Side-chain edits at a nanobody interface with an Acinetobacter DUF2187 protein

An exposed beta strand poses a mixed chemical problem: a partner must meet its backbone hydrogen-bonding groups while accommodating the polar and hydrophobic side chains around them. On the DUF2187 domain-containing protein from Acinetobacter, the site alternates threonine with leucine and has charged residues nearby. All structures and binding changes described here are computed from predicted interfaces, not measured.

Target sequence: MELESTEDFLIGDTVVLDTAVLSATLKPFEGIYNVLEVYENTVCVLIELGTLTLNKKFVRHATVAELHAKRRLTEAEHAVAEVS

Starting nanobody sequence: EVQLVESGGGVVQPGGSLRLSCAASGFTIGRHVTYWYRQAAGIERELIASIGRDGSTDYVDSVKGRFTISRDNSENTMYLQMNSLRAEDTGLYYCAKQLEIVIDDSGRPRPELYWGQGTLVTVSS

Co-folded model of the target and the binder:
């Protein structure tokens, strides 16, 4: 598959945690986070009191709307933001 | 695997100097907040110095002006320069990495607190 690393992460990238996969565990992590380390299958992001390391499949880049809101948005919240 | 190895401890006279090293592996030291702690006999481990990702430093009052924390990112090593040593500085010195939460593939969060085995500093005449 051309997209083996379909979500390429670089140090310094702004990301959110993708609750579609592990919503109960990831729900408290509602912020925009910066990538500190990139490994083969995992990334490490900065959180308020430390760092969080997790599989890349649980992470995605923040949208423009999320950068403006300074937090992860739900699908419904994204739809409202685009109507602006 | 995250590891921290302290070295550079020894016996020194009051007023003397010593430089401790903390060699890190399994993470990039300059991208994390790291700490020095010390533990004297019969006392709980005490945080004495920290260095942030931006290089900012902080110290407990009892070591301000005498101790300097620094790091060399090319060697993945943190240092503690200890000057004007006093008897009360005697103890076991540990370096530590800021708290890391690891979420495994099954979604379970696990807090990890990493520090080394320590290096002994003895200040005696």
């Amino acid at each position: 598959m051309e997209l083996e690393s379909t979500e390429d992460f670089l140090i310094g990238d702004t990301v959110v945690l993708d609750t579609a996969v592990l919503s109960a565990t990831l729900k408290p992590f509602e912020g925009i986070y910066n990538v500190l380390e990139v490994y083969e299958n995992t990334v490490c992001v900065l959180i308020e009191l430390g760092t969080l390391t997790l599989n890349k499949k649980f992470v995605r880049h923040a949208t423009v709307a999320e950068l403006h809101a300074k937090r992860r948005l739900t699908e419904a919240e994204h739809a409202v933001a685009e109507v602006s | 695997e995250v590891q921290l190895v302290e070295s550079g401890g020894g016996v020194v006279q009051p007023g003397g100097s010593l430089r401790l090293s903390c060699a890190a592996s399994g993470f990039t030291i300059g991208r994390h907040v790291t700490y020095w702690y010390r533990q004297a006999a019969g006392i709980e481990r005490e945080l004495i110095a920290s260095i942030g990702r931006d290089g900012s430093t902080d110290y407990v009052d009892s070591v301000k002006g005498r101790f300097t924390i620094s790091r060399d990112n090319s060697e993945n090593t943190m240092y503690l320069q200890m000057n004007s040593l006093r008897a009360e500085d005697t103890g076991l010195y540990y370096c530590a990495k800021q708290l890391e939460i690891v979420i495994d593939d099954s979604g379970r969060p696990r807090p990890e607190l990493y520090w080394g085995q320590g290096t002994l500093v003895t200040v005696s005449s």

Residues are numbered sequentially along each chain, not by an antibody scheme. At the start, the backbone of binder CDR3 residues L99, I101 and I103 pairs with target T51 and T53, while T28, R31 and H32 in CDR1 gather around target E37. Each candidate is made from, and compared with, the best design so far, called the parent sequence.

With R53->T in CDR2, the modelled interaction gets weaker. The binder's arginine lies against target L46, whereas the threonine candidate cannot be placed reliably. A short, branched side chain probably cannot reach the leucine as the long aliphatic stem of arginine does, and the edit is dropped.

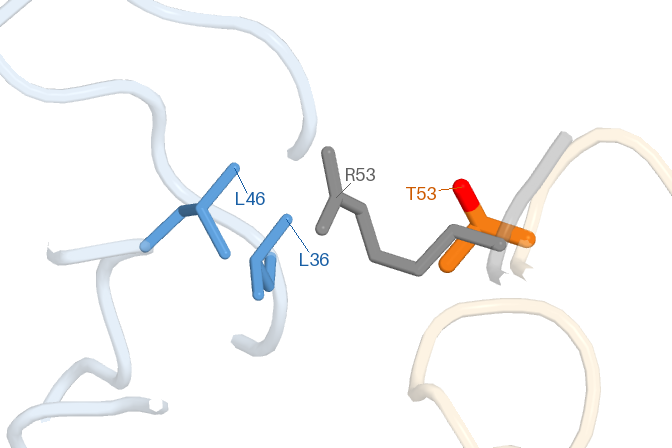
Binder R53->T near target L36 and L46, with the old side chain gray, the new one orange and target residues blue. In every panel, a dashed line is a polar contact in that particular model; the discussion ignores those that don't recur across predictions.

E100->D in CDR3 makes the modelled interaction stronger. Glutamate rests against target T53 and hydrogen-bonds to it. Aspartate hydrogen-bonds to target T51 as well as T53, including the T53 backbone, and lies against T51. Being one methylene shorter appears to hold the carboxylate where the neighboring threonines can share it. This candidate becomes the parent sequence.

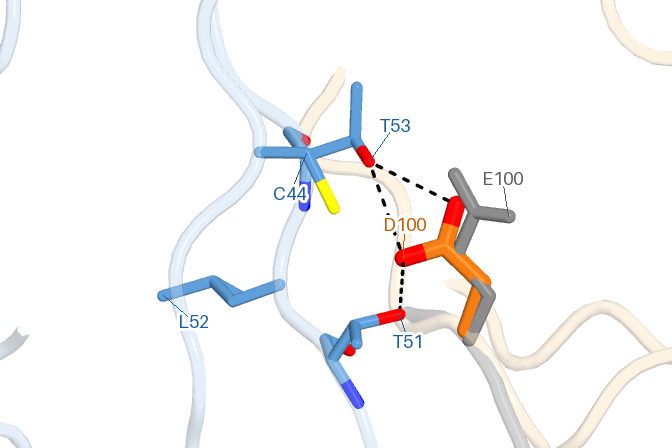
Binder E100->D beside target C44, T51, L52 and T53.

The modelled interaction also gets stronger with P109->I, farther along CDR3. Proline makes only light contact with T25 in a target helix. Isoleucine packs against it, and binder I103 now does too, although D100 loses its packing on target T51. The larger hydrophobic side chain may seat the loop more snugly against the helix. The edit is carried forward.

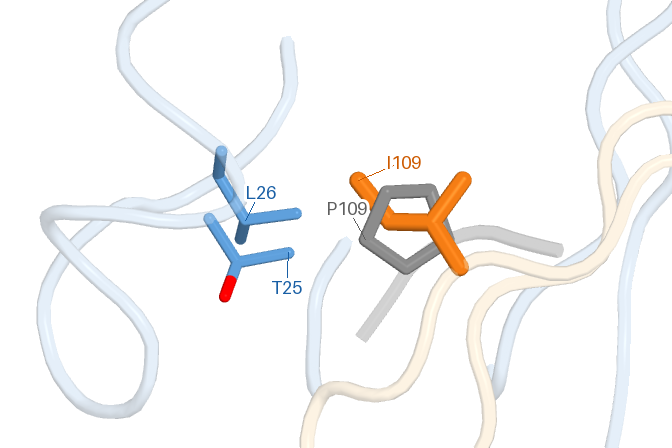
Binder P109->I beside target T25 and L26.

Combining F27->H in CDR1 with R53->W in CDR2 leaves the modelled interaction far weaker. In the parent sequence, F27 only grazes target E37 and Y39, and R53 contacts target L46. The candidate has no dependable bound arrangement. A rigid indole may fit poorly where flexible arginine lies, but the effects of the edits cannot be separated, and neither is kept.

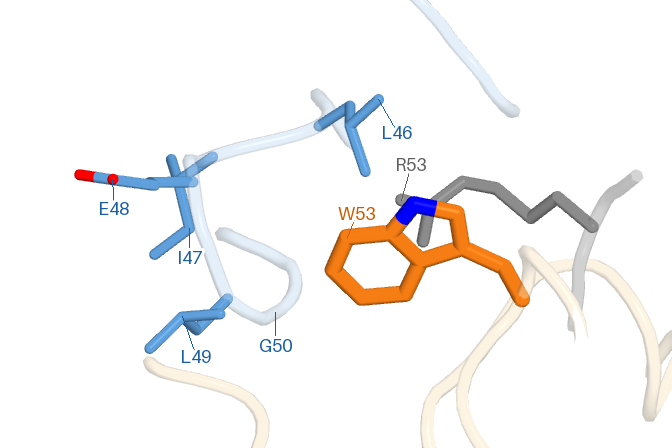
Binder R53->W near target L46, I47, E48, L49 and G50.

The CDR3 pair L99->I and D105->G yields a much weaker modelled interaction and is set aside. Binder L99 pairs through its backbone with target T51, while D105 skims target L22, N55, K57 and F58. The new contacts are too uncertain to read. Branching close to the backbone could disturb strand pairing, and glycine could loosen the loop, so either edit may contribute.

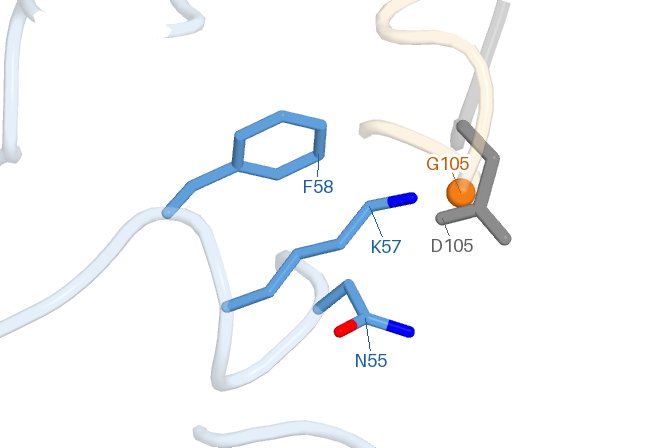
Binder D105->G near target N55, K57 and F58.

L99->N alone sharply weakens the modelled interaction. The leucine's hydrogen bonding to target T51 runs through the backbone, which asparagine could in principle preserve, yet no convincing complex is predicted. The contacts therefore do not explain the loss. One possibility is that the hydrophobic side chain helps hold CDR3 in its pairing conformation. Leucine stays.

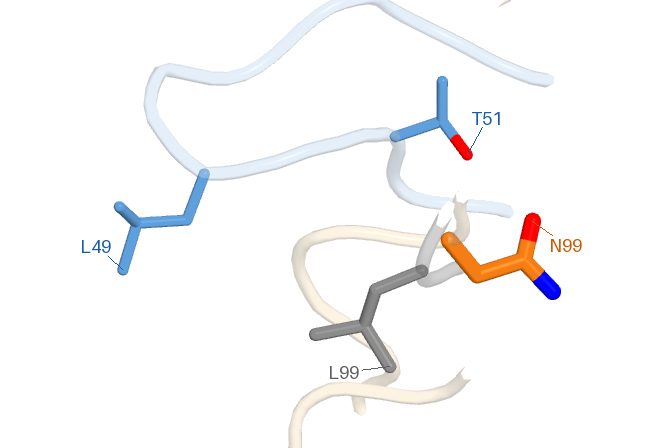
Binder L99->N, overlaid on the pose of the parent sequence, near target L49 and T51.

When F27->W in CDR1 accompanies G107->R in CDR3, the modelled interaction gets far weaker. Both original residues sit at the margins, F27 by target E37 and Y39 and G107 by target L22 and T25, and the candidate's position on the target is unresolved. Added bulk may crowd either spot, or the loop may need glycine's backbone freedom. Both edits are discarded.

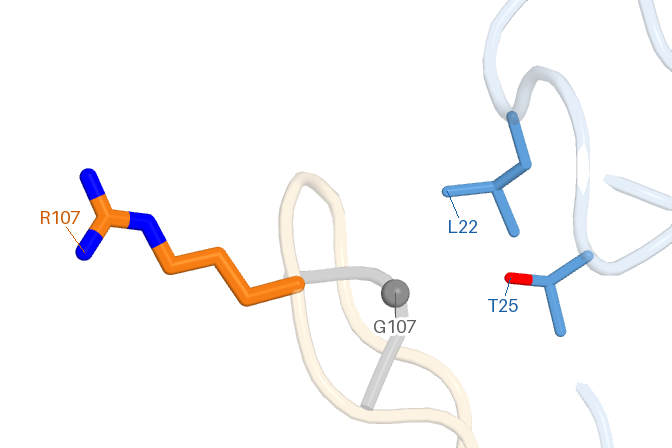
Binder G107->R beside target L22 and T25.

I109->V leaves the modelled interaction essentially unchanged. Valine, one carbon smaller, only brushes target T25 where isoleucine packs against it, but binder D100 regains its packing on target T51. These small shifts may offset each other, and the parent sequence keeps isoleucine.

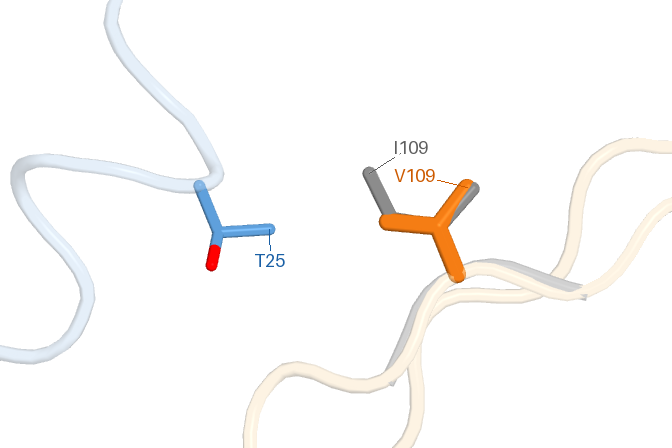
Binder I109->V beside target T25.

A weaker modelled interaction follows from R31->K in CDR1 together with I109->P. Lysine contacts target I11 as arginine does, and proline still meets target T25. However, binder I103 loses its packing on that threonine, while D100 regains packing on target T51. Undoing the earlier favorable edit at 109 could explain the decline, leaving the effect of lysine uncertain. Neither edit is retained.

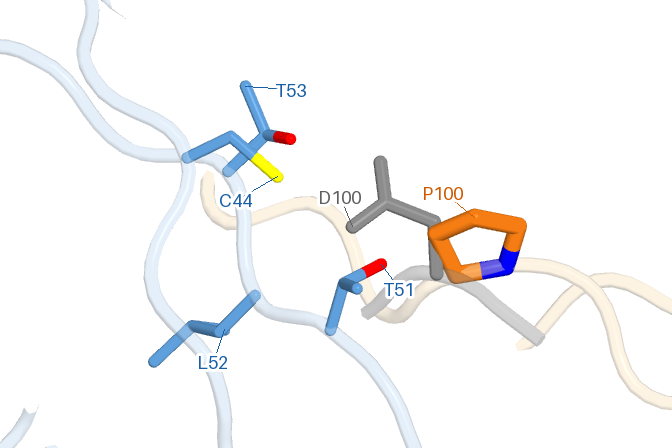
Binder D100->P beside target C44, T51, L52 and T53.



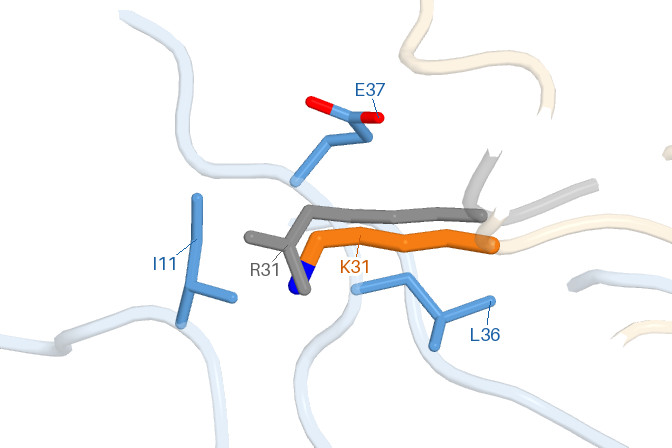
Binder R31->K near target I11, L36 and E37.

D100->P, a separate candidate that comes just before that pair, makes the modelled interaction far weaker, and the reversion D100->E, just after the pair, makes it weaker. Proline cannot supply aspartate's hydrogen bonds to target T51 and T53, may distort the paired strand, and gives no trustworthy complex. Glutamate bonds to and rests on target T53 but no longer bonds to T51, and binder K97 also loses its hydrogen bond to that threonine. Since the charge is unchanged, side-chain length seems to matter. Aspartate remains.

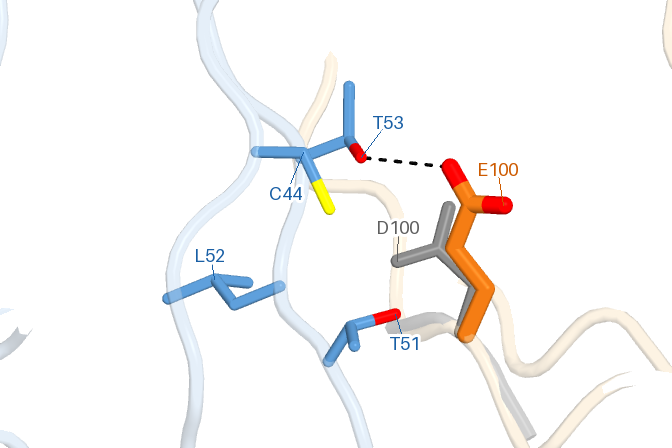
Binder D100->E beside target C44, T51, L52 and T53.

With R31->S in CDR1 and V102->A in CDR3, the modelled interaction becomes much weaker. Binder R31 had rested on target I11, and V102 had made glancing contact with target T53. No reliable placement emerges for the shortened pair. Serine probably cannot reach I11, and alanine favors strand geometry less than valine, but neither cause is isolated. The parent sequence stands.

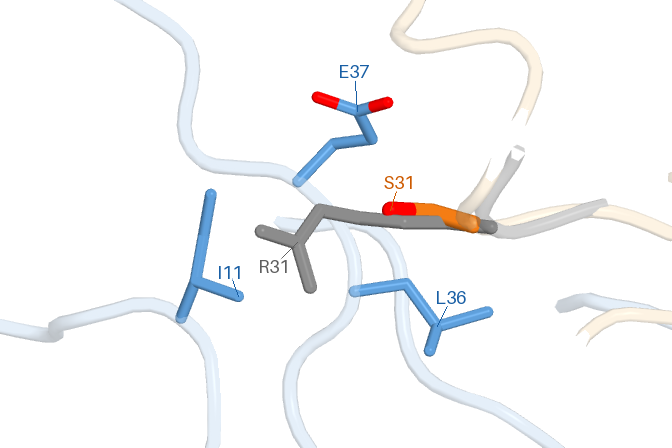
Binder R31->S near target I11, L36 and E37.

Q98->E and P111->A, both in CDR3, together strengthen the modelled interaction. Glutamate touches target G50 and T51 more lightly than glutamine does, and position 111 has no persistent target contact before or after. Elsewhere, binder R31 gains packing on target E37, while hydrogen bonds from the binder's G26 backbone to target Y39 and from binder K97 to target T51 disappear. These contacts do not readily explain the gain, which may reflect a change in loop shape. Both edits enter the parent sequence, with neither credited alone.

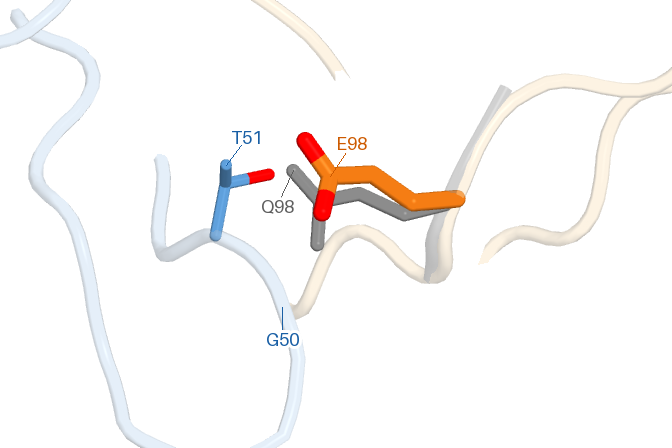
Binder Q98->E beside target G50 and T51.

The modelled interaction holds about level with D105->V in CDR3. In the current parent sequence, aspartate forms a salt bridge with target K57, and valine exchanges this for packing against target N55. An exposed ion pair often contributes little because water competes for the charges, which may explain the even trade. Aspartate is kept.

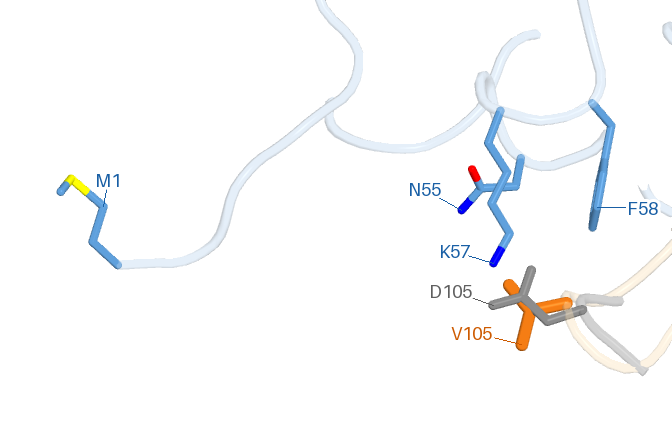
Binder D105->V near target N55, K57 and F58.

F27->R in CDR1 gives a weaker modelled interaction. Where phenylalanine scarcely reaches target E37 and Y39, arginine lies against Y39 and hydrogen-bonds to target Y39 and T53. Meanwhile, binder D105 loses its salt bridge to target K57. The new bonds may not repay the removal of an aromatic residue that often supports the CDR1 fold, and the edit is not adopted.

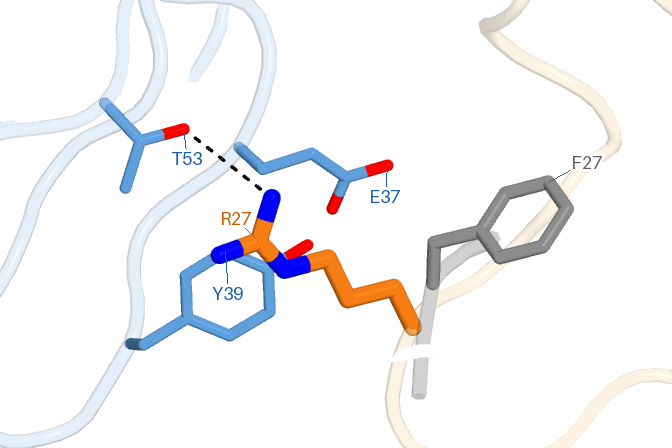
Binder F27->R near target E37, Y39 and T53.

After R31->W, the modelled interaction is weaker. Arginine stretches across target I11, L36 and E37, whereas tryptophan keeps only I11, although the binder's G26 backbone recovers its hydrogen bond to target Y39. A flexible stem with a positive tip seems better suited than a rigid ring to this partly hydrophobic, partly acidic patch, so arginine stays.

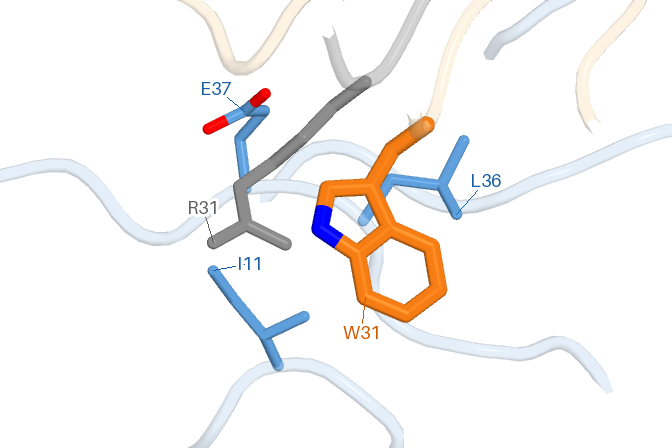
Binder R31->W near target I11, L36 and E37.

I109->L makes no appreciable difference to the modelled interaction. Packing shifts from target T25 with isoleucine to target F29 with leucine. One nonpolar contact apparently substitutes for another, and the parent sequence is unchanged.

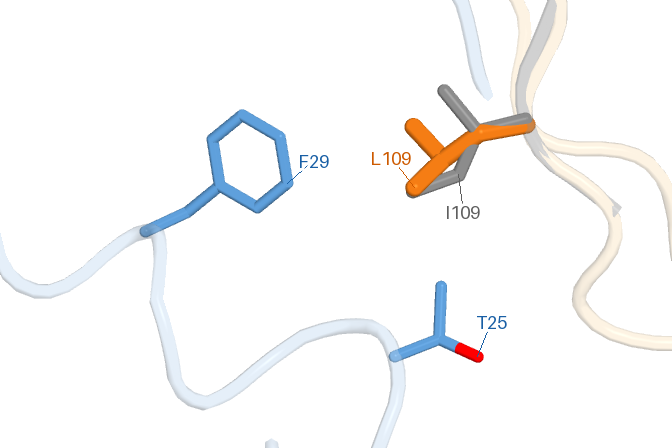
Binder I109->L beside target T25 and F29.

The best design overall carries Q98->E, E100->D, P109->I and P111->A. Its modelled interaction is far stronger than that of the starting nanobody, and its interface is predicted with moderate confidence.

Final nanobody sequence: EVQLVESGGGVVQPGGSLRLSCAASGFTIGRHVTYWYRQAAGIERELIASIGRDGSTDYVDSVKGRFTISRDNSENTMYLQMNSLRAEDTGLYYCAKELDIVIDDSGRIRAELYWGQGTLVTVSS

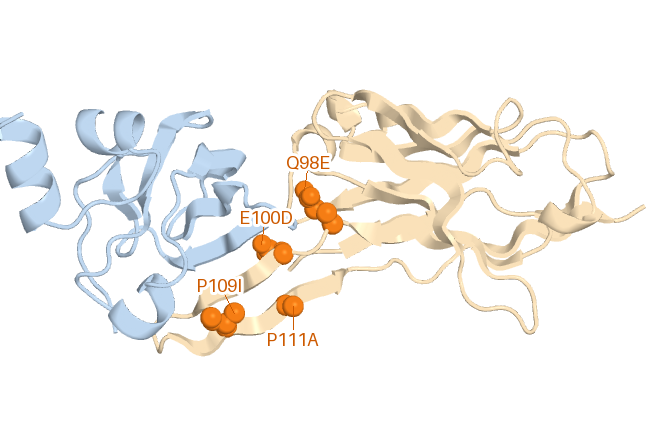
The whole final complex, with the target pale blue, the binder pale orange and side chains that differ from the start as orange spheres.

The predictions favor a binder whose CDR3 pairs with target T51 and T53 through the backbone of L99, I101 and I103. Leucine is preferred at binder position 99, and a short carboxylate at 100 suits the target's threonines. Binder I101 covers target I47 and L52, and I103 covers target T25, L26, F29 and L52, although neither position is varied here. At binder position 109, isoleucine is favored over proline, with valine and leucine doing about as well, while 105 accepts aspartate or valine. Binder E98 and A111 are supported only as a pair.

Outside CDR3, the favored design keeps T28 and H32 hydrogen-bonded to target E37, phenylalanine at 27, and long, flexible arginines at 31 and 53 lying across the target's aliphatic side chains. The predictions argue against asparagine at binder position 99, proline or glutamate at 100, threonine at 53, tryptophan at 31 and arginine at 27, even where the replacement adds hydrogen bonds.